# Mutating a minibinder against a Streptomyces HAD family hydrolase

The starting design was a 63-residue minibinder that paired its first strand with a strand of the target, a HAD family hydrolase from Streptomyces. All structures and binding effects described here came from a predictive model, not from experiments.

Target: MSDLGNLSVIFDLDGTLVDSEPNYYEATRQMLAGLGVPGFTWAEHERFVGISTLETVILLRDRHGLRPSVAELLAETNRRYLELARTRTRVYPEMRKFVELLAAEGVALAVASGSSPEAIEAILAGTGLDACLRAVVSADE

Starting design: GTDTLVVPGGPEDPDKYIGLSDPDAENPRRLVAERDGDDVVLRIVDENDRVLLESRAPSSRRR

Folding the sequences together gives this model.
């Protein structure tokens, strides 16, 4: 037993444990490509960083004259994001090592995130980080 | 009770990962980070800056 005693640690998820931006980029790229708008670049994605998926979809719909409703585009983008979140999420290696070290020391670990419960579950199950966690909380609820 | 360390996000600067426990906790703790060349060193320290846990790994974050 270490000097850590009864320590508990609560982590944010996106930008702390995992790098989610590549998945948001790819979800948008795939959505646009499926509507006949190829060539969405990372540089273009960077202009939307910090803007919600809803707001991003509104702007892209207007820019490209996309025919589906905003609600349909948002649902399609979110569906693609969840698949990518489940299968392609990159954990920051230094944070995975740190989380695993804490778990091995018996530290109680949790995630608290503003993402939806579905996105959090997809990420944690897909990366295996859920094995180290005692609790998961979605602020979106 | 338990002392809870909250890590609210990765810093934009990899030299400054900050996790804080409640300053009124019985045993306040901090998570501090330091870039050492291409490595990031993560440390949990107590209120006297005694290192309780240290983890070193190559940095994966953008500079």
């Amino acid at each position: 037993m270490s000097d850590l005693g009864n320590l508990s640690v609560i982590f944010d998820l996106d930008g702390t444990l995992v790098d989610s931006e590549p998945n948001y980029y790819e979800a948008t790229r795939q959505m646009l490509a499926g509507l006949g708008v190829p060539g969405f670049t990372w540089a273009e994605h960077e202009r939307f960083v910090g803007i919600s998926t809803l707001e991003t979809v509104i702007l892209l719909r207007d820019r490209h004259g996309l025919r589906p409703s905003v609600a349909e585009l948002l649902a399609e983008t979110n569906r693609r994001y969840l698949e990518l979140a489940r299968t392609r999420t990159r954990v920051y290696p230094e944070m995975r090592k740190f989380v695993e070290l804490l778990a091995a020391e018996g530290v109680a670990l949790a995630v608290a995130s503003g993402s939806s419960p579905e996105a959090i579950e997809a990420i944690l199950a897909g990366t295996g980080l859920d094995a180290c966690l005692r609790a998961v909380v979605s602020a979106d609820e | 009770g338990t002392d809870t360390l909250v890590v609210p996000g990765g810093p934009e600067d990899p030299d400054k990962y900050i996790g804080l426990s409640d300053p009124d906790a019985e045993n306040p703790r901090r998570l501090v980070a330091e870039r050492d060349g291409d490595d990031v060193v993560l440390r949990i320290v107590d209120e006297n800056d005694r290192v309780l846990l240290e983890s070193r790994a190559p940095s994966s974050r953008r500079r």

Binder Asp3, Leu5 and Val7 formed backbone hydrogen bonds with target Ser8, Ile10 and Asp12. Binder Leu31, Leu42 and Ile44 gathered around Phe98 on a target helix, while binder Leu53 lay against target Leu4, Leu101 and Leu102. Each round mutated the current lead, initially this design, and only improvements were carried forward.

## Round 1: Asp3 to Pro

Changing binder Asp3 to Pro was predicted to be neutral. This first-strand position kept its backbone hydrogen bond with target Ser8 and gained contact with target Leu7, while hydrogen bonds to target Leu4 and Gly15 were lost elsewhere.

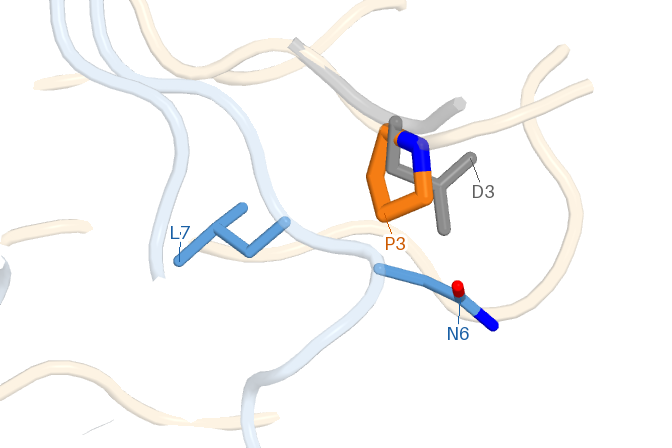
Asp3 to Pro beside target Asn6 and Leu7, with the old side chain gray, the new one orange and target residues blue. Throughout, dashed lines are the polar contacts of just the one model drawn; the description keeps to bonds found in a majority of the models.

## Round 2: Leu42 to Val

Leu42 to Val, in the binder's fourth strand, ranked worse. Valine still reached target Phe98, but its shorter, branched side chain probably fitted the ring less well. Binder Ile44 also lost touch with target Leu7.

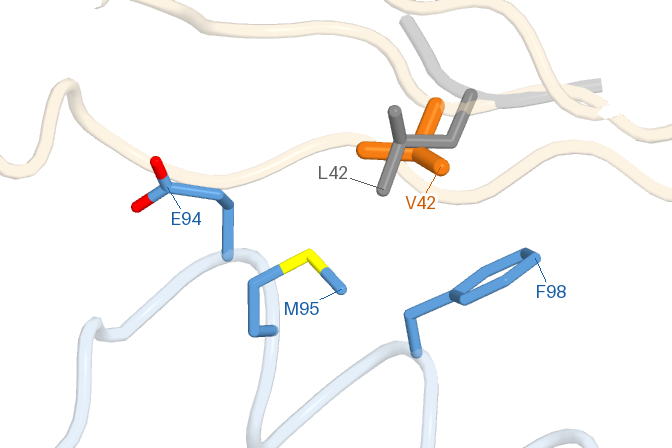
Leu42 to Val with target Glu94, Met95 and Phe98.

## Round 3: Leu42 to Ala

The binder mutation Leu42 to Ala underperformed in silico. Contact with target Phe98 again survived, so the two smaller replacements suggested that filling the space beside the ring mattered more than simply touching it.

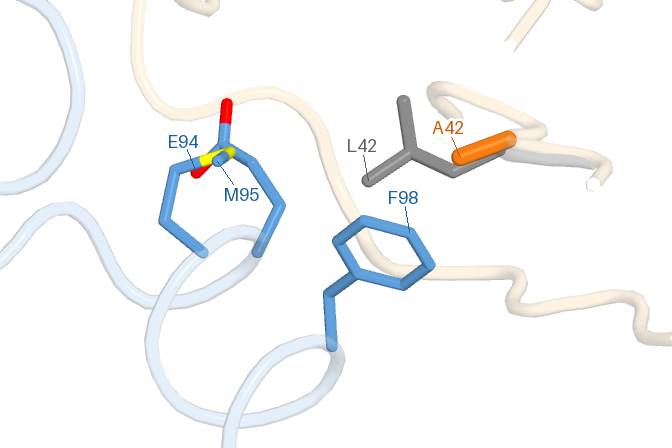
Leu42 to Ala with target Glu94, Met95 and Phe98.

## Round 4: Arg50 to His

Arg50 to His, in a binder loop, left the ranking about the same. Histidine gave up the salt bridge to target Asp3 and found no stable partner, which suggested that this charge pair contributed little.

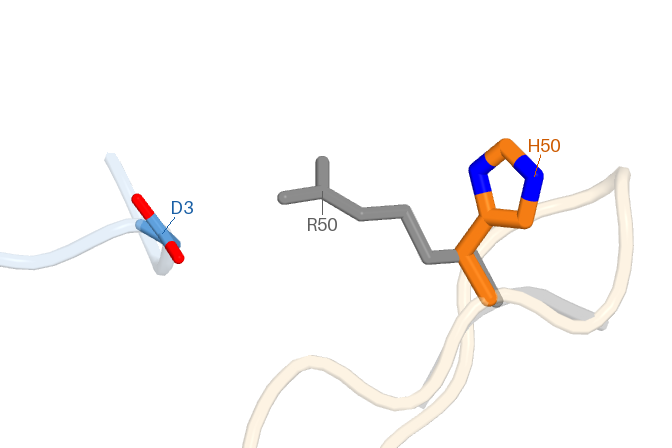
Arg50 to His near target Asp3.

## Round 5: Gly9 to Gln

With Gly9 to Gln, the binder was more likely to bind, by the model, and became the current lead. Glycine had only grazed target Thr16. Now the backbones of Gln9 and its first-strand neighbor Pro8 hydrogen-bonded to it, although binder Gly10 lost its bond to target Gly15. Replacing flexible glycine may have steadied the backbone in a useful position.

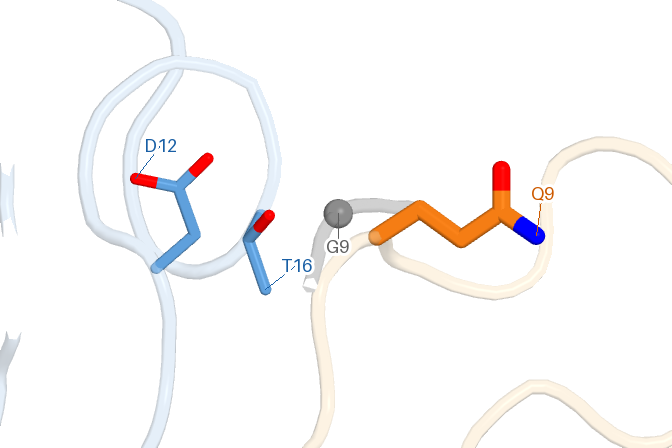
Gly9 to Gln beside target Asp12 and Thr16.

## Round 6: Ser55 to Tyr

Ser55 to Tyr, in the binder's fifth strand, was predicted to be strongly deleterious. Tyrosine pressed against target Lys97, Phe98 and Leu101, which serine had merely brushed. However, binder Leu52 and Leu53 parted from target Leu4 and Leu102, respectively, and binder Arg56 lost its backbone hydrogen bond to target Lys97. The large ring may have wedged the strand away from the helix.

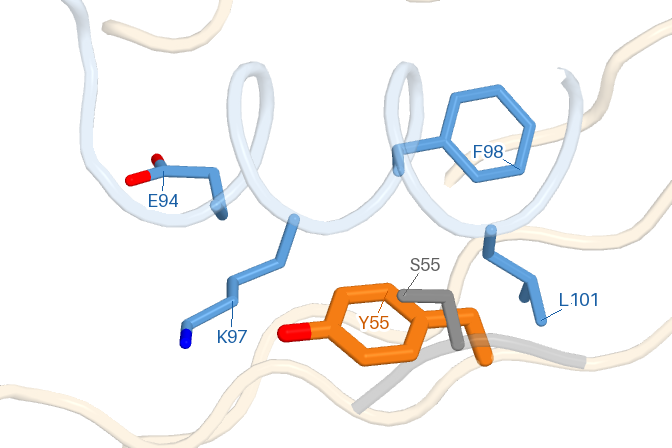
Ser55 to Tyr with target Glu94, Lys97, Phe98 and Leu101.

## Round 7: Val6 to Ile

Binder Val6 to Ile ranked about level with the current lead. The extra carbon turned a marginal first-strand contact with target Ile10 into a fuller one, without evident benefit.

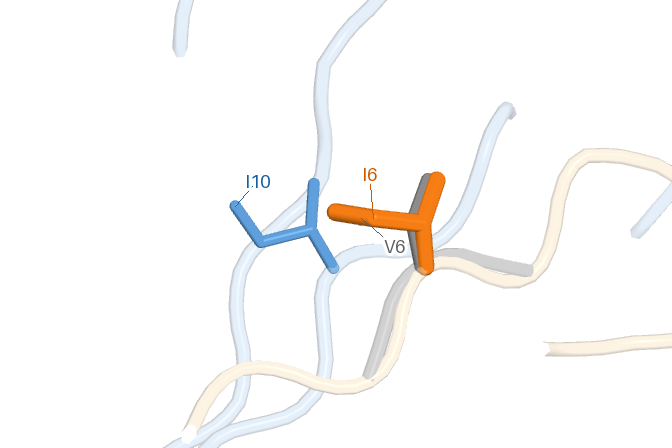
Val6 to Ile next to target Ile10.

## Round 8: Leu53 to Phe

Leu53 to Phe, in the binder's fifth strand, ranked far worse. Leucine had nestled among target Leu4, Phe98, Leu101 and Leu102, whereas phenylalanine retained only Phe98 and Leu101. Binder Arg29 and Leu52 also let go of target Leu4, and binder Gln9 of target Thr16. A rigid ring apparently fitted this hydrophobic patch poorly.

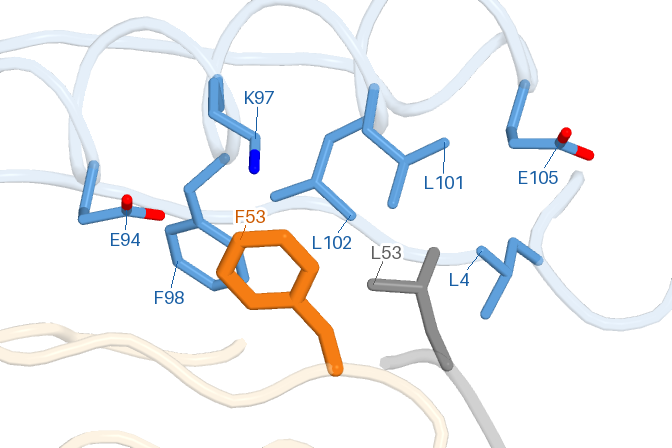
Leu53 to Phe among target residues including Leu4, Phe98, Leu101 and Leu102.

## Round 9: Leu5 to Ile

The predicted effect of binder Leu5 to Ile was neutral. Isoleucine preserved the backbone bonds to target Ser8 and Ile10 and the contact with target Val9, and also reached target Leu7. Either hydrophobic side chain seemed compatible with strand pairing.

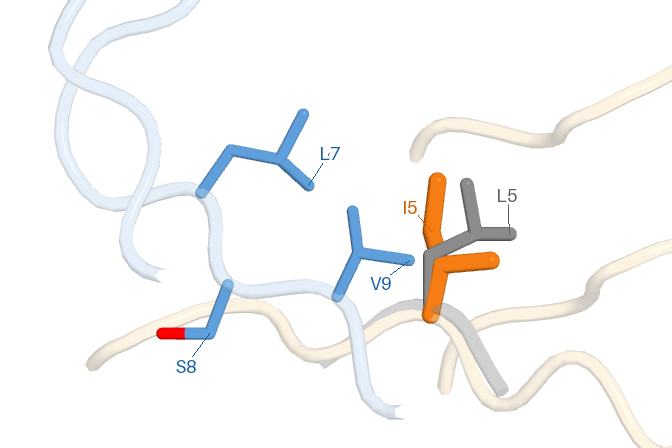
Leu5 to Ile alongside target Leu7, Ser8 and Val9.

## Round 10: Arg29 to Trp

Arg29 to Trp, in a binder loop, was inferior by the score. Both residues touched target Leu7, but tryptophan replaced a hydrogen bond to the backbone of target Leu4 with packing against that residue. A flexible polar side chain may have suited this target loop better.

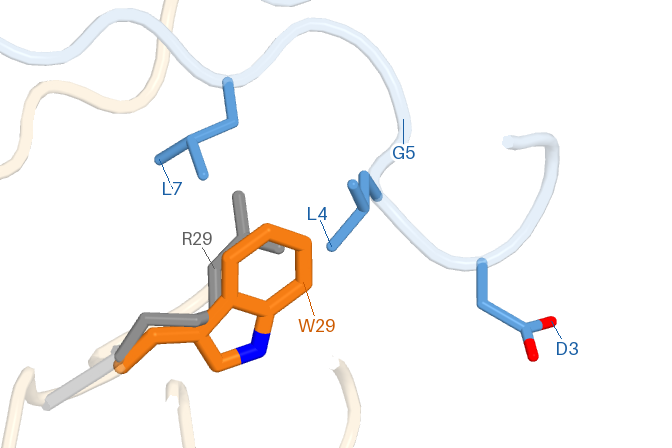
Arg29 to Trp with target Asp3, Leu4, Gly5 and Leu7.

## Round 11: Glu54 to Met

Glu54 to Met left the binder about as likely to bind, by the model. Both side chains at this fifth-strand position only skimmed target Leu101, consistent with a peripheral role.

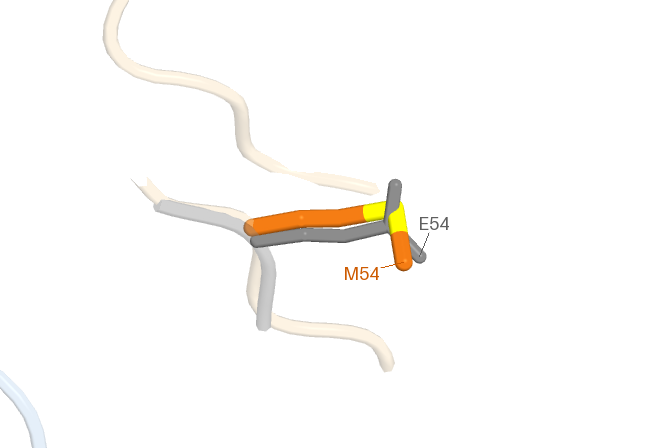
Glu54 to Met, with no target residue close enough to draw.

## Round 12: Pro8 to Val

Binder Pro8 to Val outperformed the current lead in silico and was carried forward alongside Gln9. Position 8 traded its backbone hydrogen bond to target Thr16 for contact with target Asp12. Binder Gln9 now met target Gly15, and binder Tyr17 reached target Thr16 and hydrogen-bonded to target Glu94, though binder Arg29 lost its bond to target Leu4. Valine suits strands better than proline and may have helped this region settle.

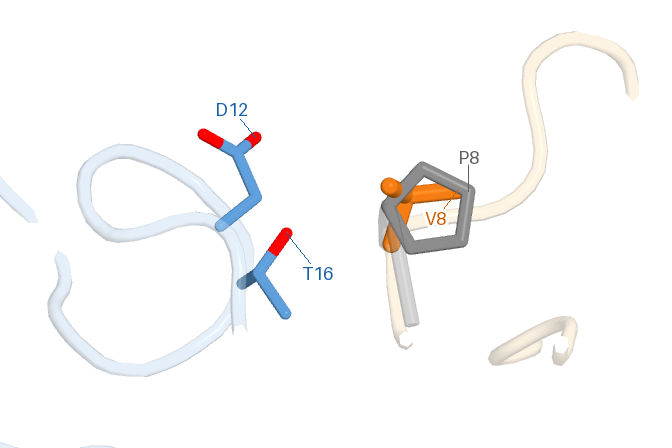
Pro8 to Val beside target Asp12 and Thr16.

## Round 13: Leu52 to Ile

Leu52 to Ile, in the binder's fifth strand, was comparable by the score. Both isomers rested against target Asp3 and Leu4, so the branching point appeared unimportant.

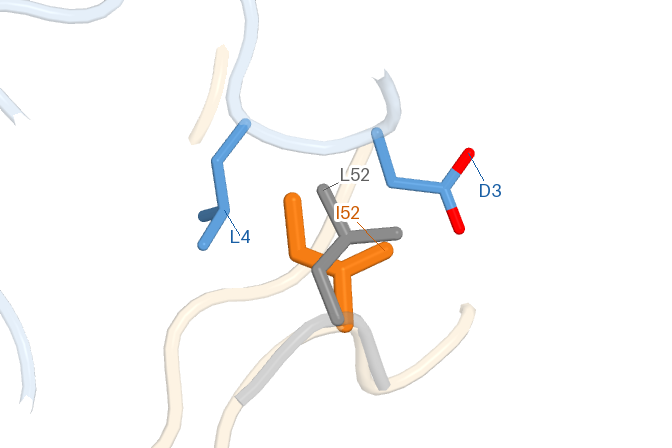
Leu52 to Ile near target Asp3 and Leu4.

## Round 14: Asn27 to Ser

Mutating binder Asn27 to Ser was predicted to be neutral. Neither loop residue engaged the target consistently, and a new hydrogen bond between binder Ser60 and target Arg90 brought no clear advantage.

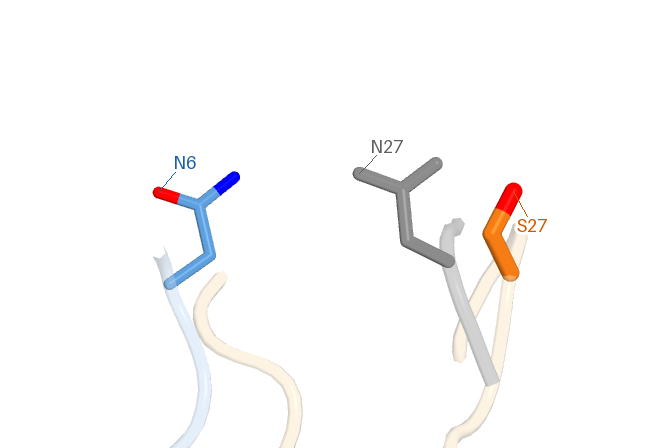
Asn27 to Ser with target Asn6.

## Round 15: Leu53 to Tyr

Leu53 to Tyr made the binder much less likely to bind, by the model. Tyrosine kept target Leu4, Leu101 and Leu102 and reached Glu105, but both it and binder Ser55 lost target Phe98. As with phenylalanine, the likely problem was a ring unable to reproduce leucine's fit.

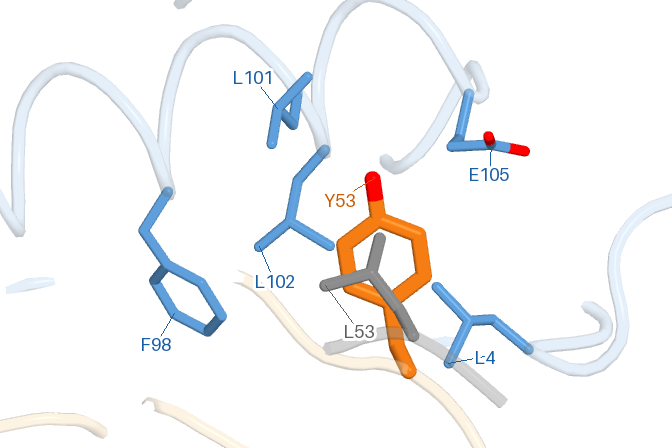
Leu53 to Tyr among target Leu4, Phe98, Leu101, Leu102 and Glu105.

## Round 16: Val8 to Asp

Binder Val8 to Asp was predicted to be deleterious. Valine had leaned on target Asp12, whereas aspartate hardly met it or target Thr16. Repulsion between the acidic side chains and aspartate's weak strand preference were both plausible causes.

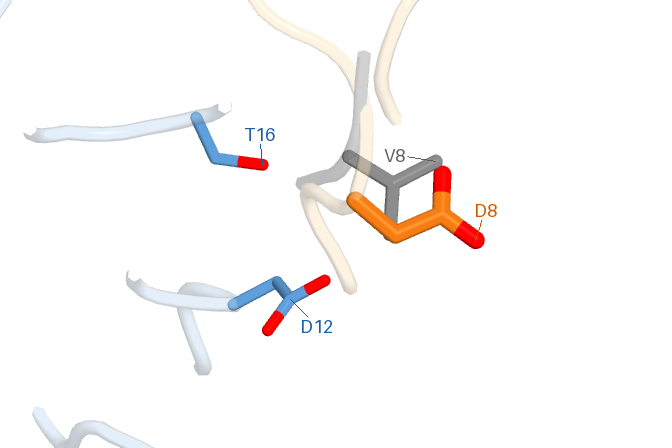
Val8 to Asp beside target Asp12 and Thr16.

## Round 17: Val7 to Ala

Val7 to Ala, in the binder's first strand, ranked worse. The backbone bonds to target Ile10 and Asp12 persisted, as did contact with target Phe11, but binder Tyr17 disengaged from target Glu94. Alanine probably covered Phe11 less fully and supported the strand less well.

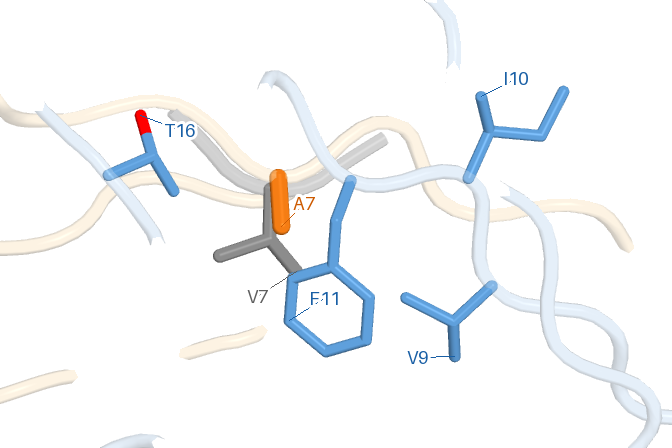
Val7 to Ala with target Val9, Ile10, Phe11 and Thr16.

## Round 18: Leu31 to Val

Leu31 to Val, in the binder's third strand, underperformed in silico. Both residues touched target Phe98, so the contacts did not explain the drop. As at position 42, shorter reach may have loosened the fit.

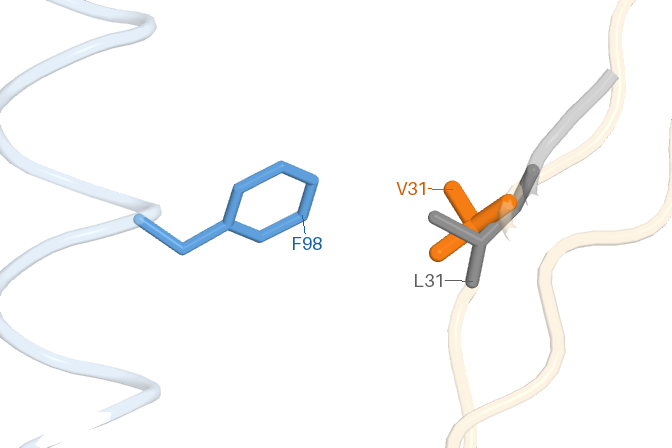
Leu31 to Val next to target Phe98.

## The final design

The best design combined Gly9 to Gln with Pro8 to Val. It ranked far better than the start, and its interface was predicted with confidence.

Final design: GTDTLVVVQGPEDPDKYIGLSDPDAENPRRLVAERDGDDVVLRIVDENDRVLLESRAPSSRRR

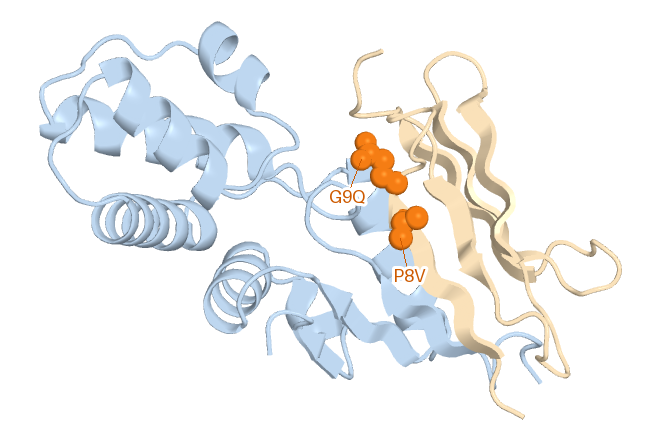
The final complex, with the target pale blue, the binder pale orange and side chains that differ from the start as orange spheres.

## What this target wants from a binder

The predictions favored a first strand paired with target Ser8, Ile10 and Asp12 through the backbone of binder positions 3, 5 and 7. Leucine or isoleucine served at binder position 5, valine was preferred at 7 and 8, and glutamine outranked glycine at 9. Alanine at 7 and proline or aspartate at 8 were choices to avoid.

Around target Phe98, the predictions favored leucine at binder positions 31, 42 and 53, with small serine at 55. They disfavored shorter side chains at 31 and 42, tryptophan in place of the hydrogen-bonding binder Arg29 and, most strongly, aromatic rings at binder positions 53 and 55.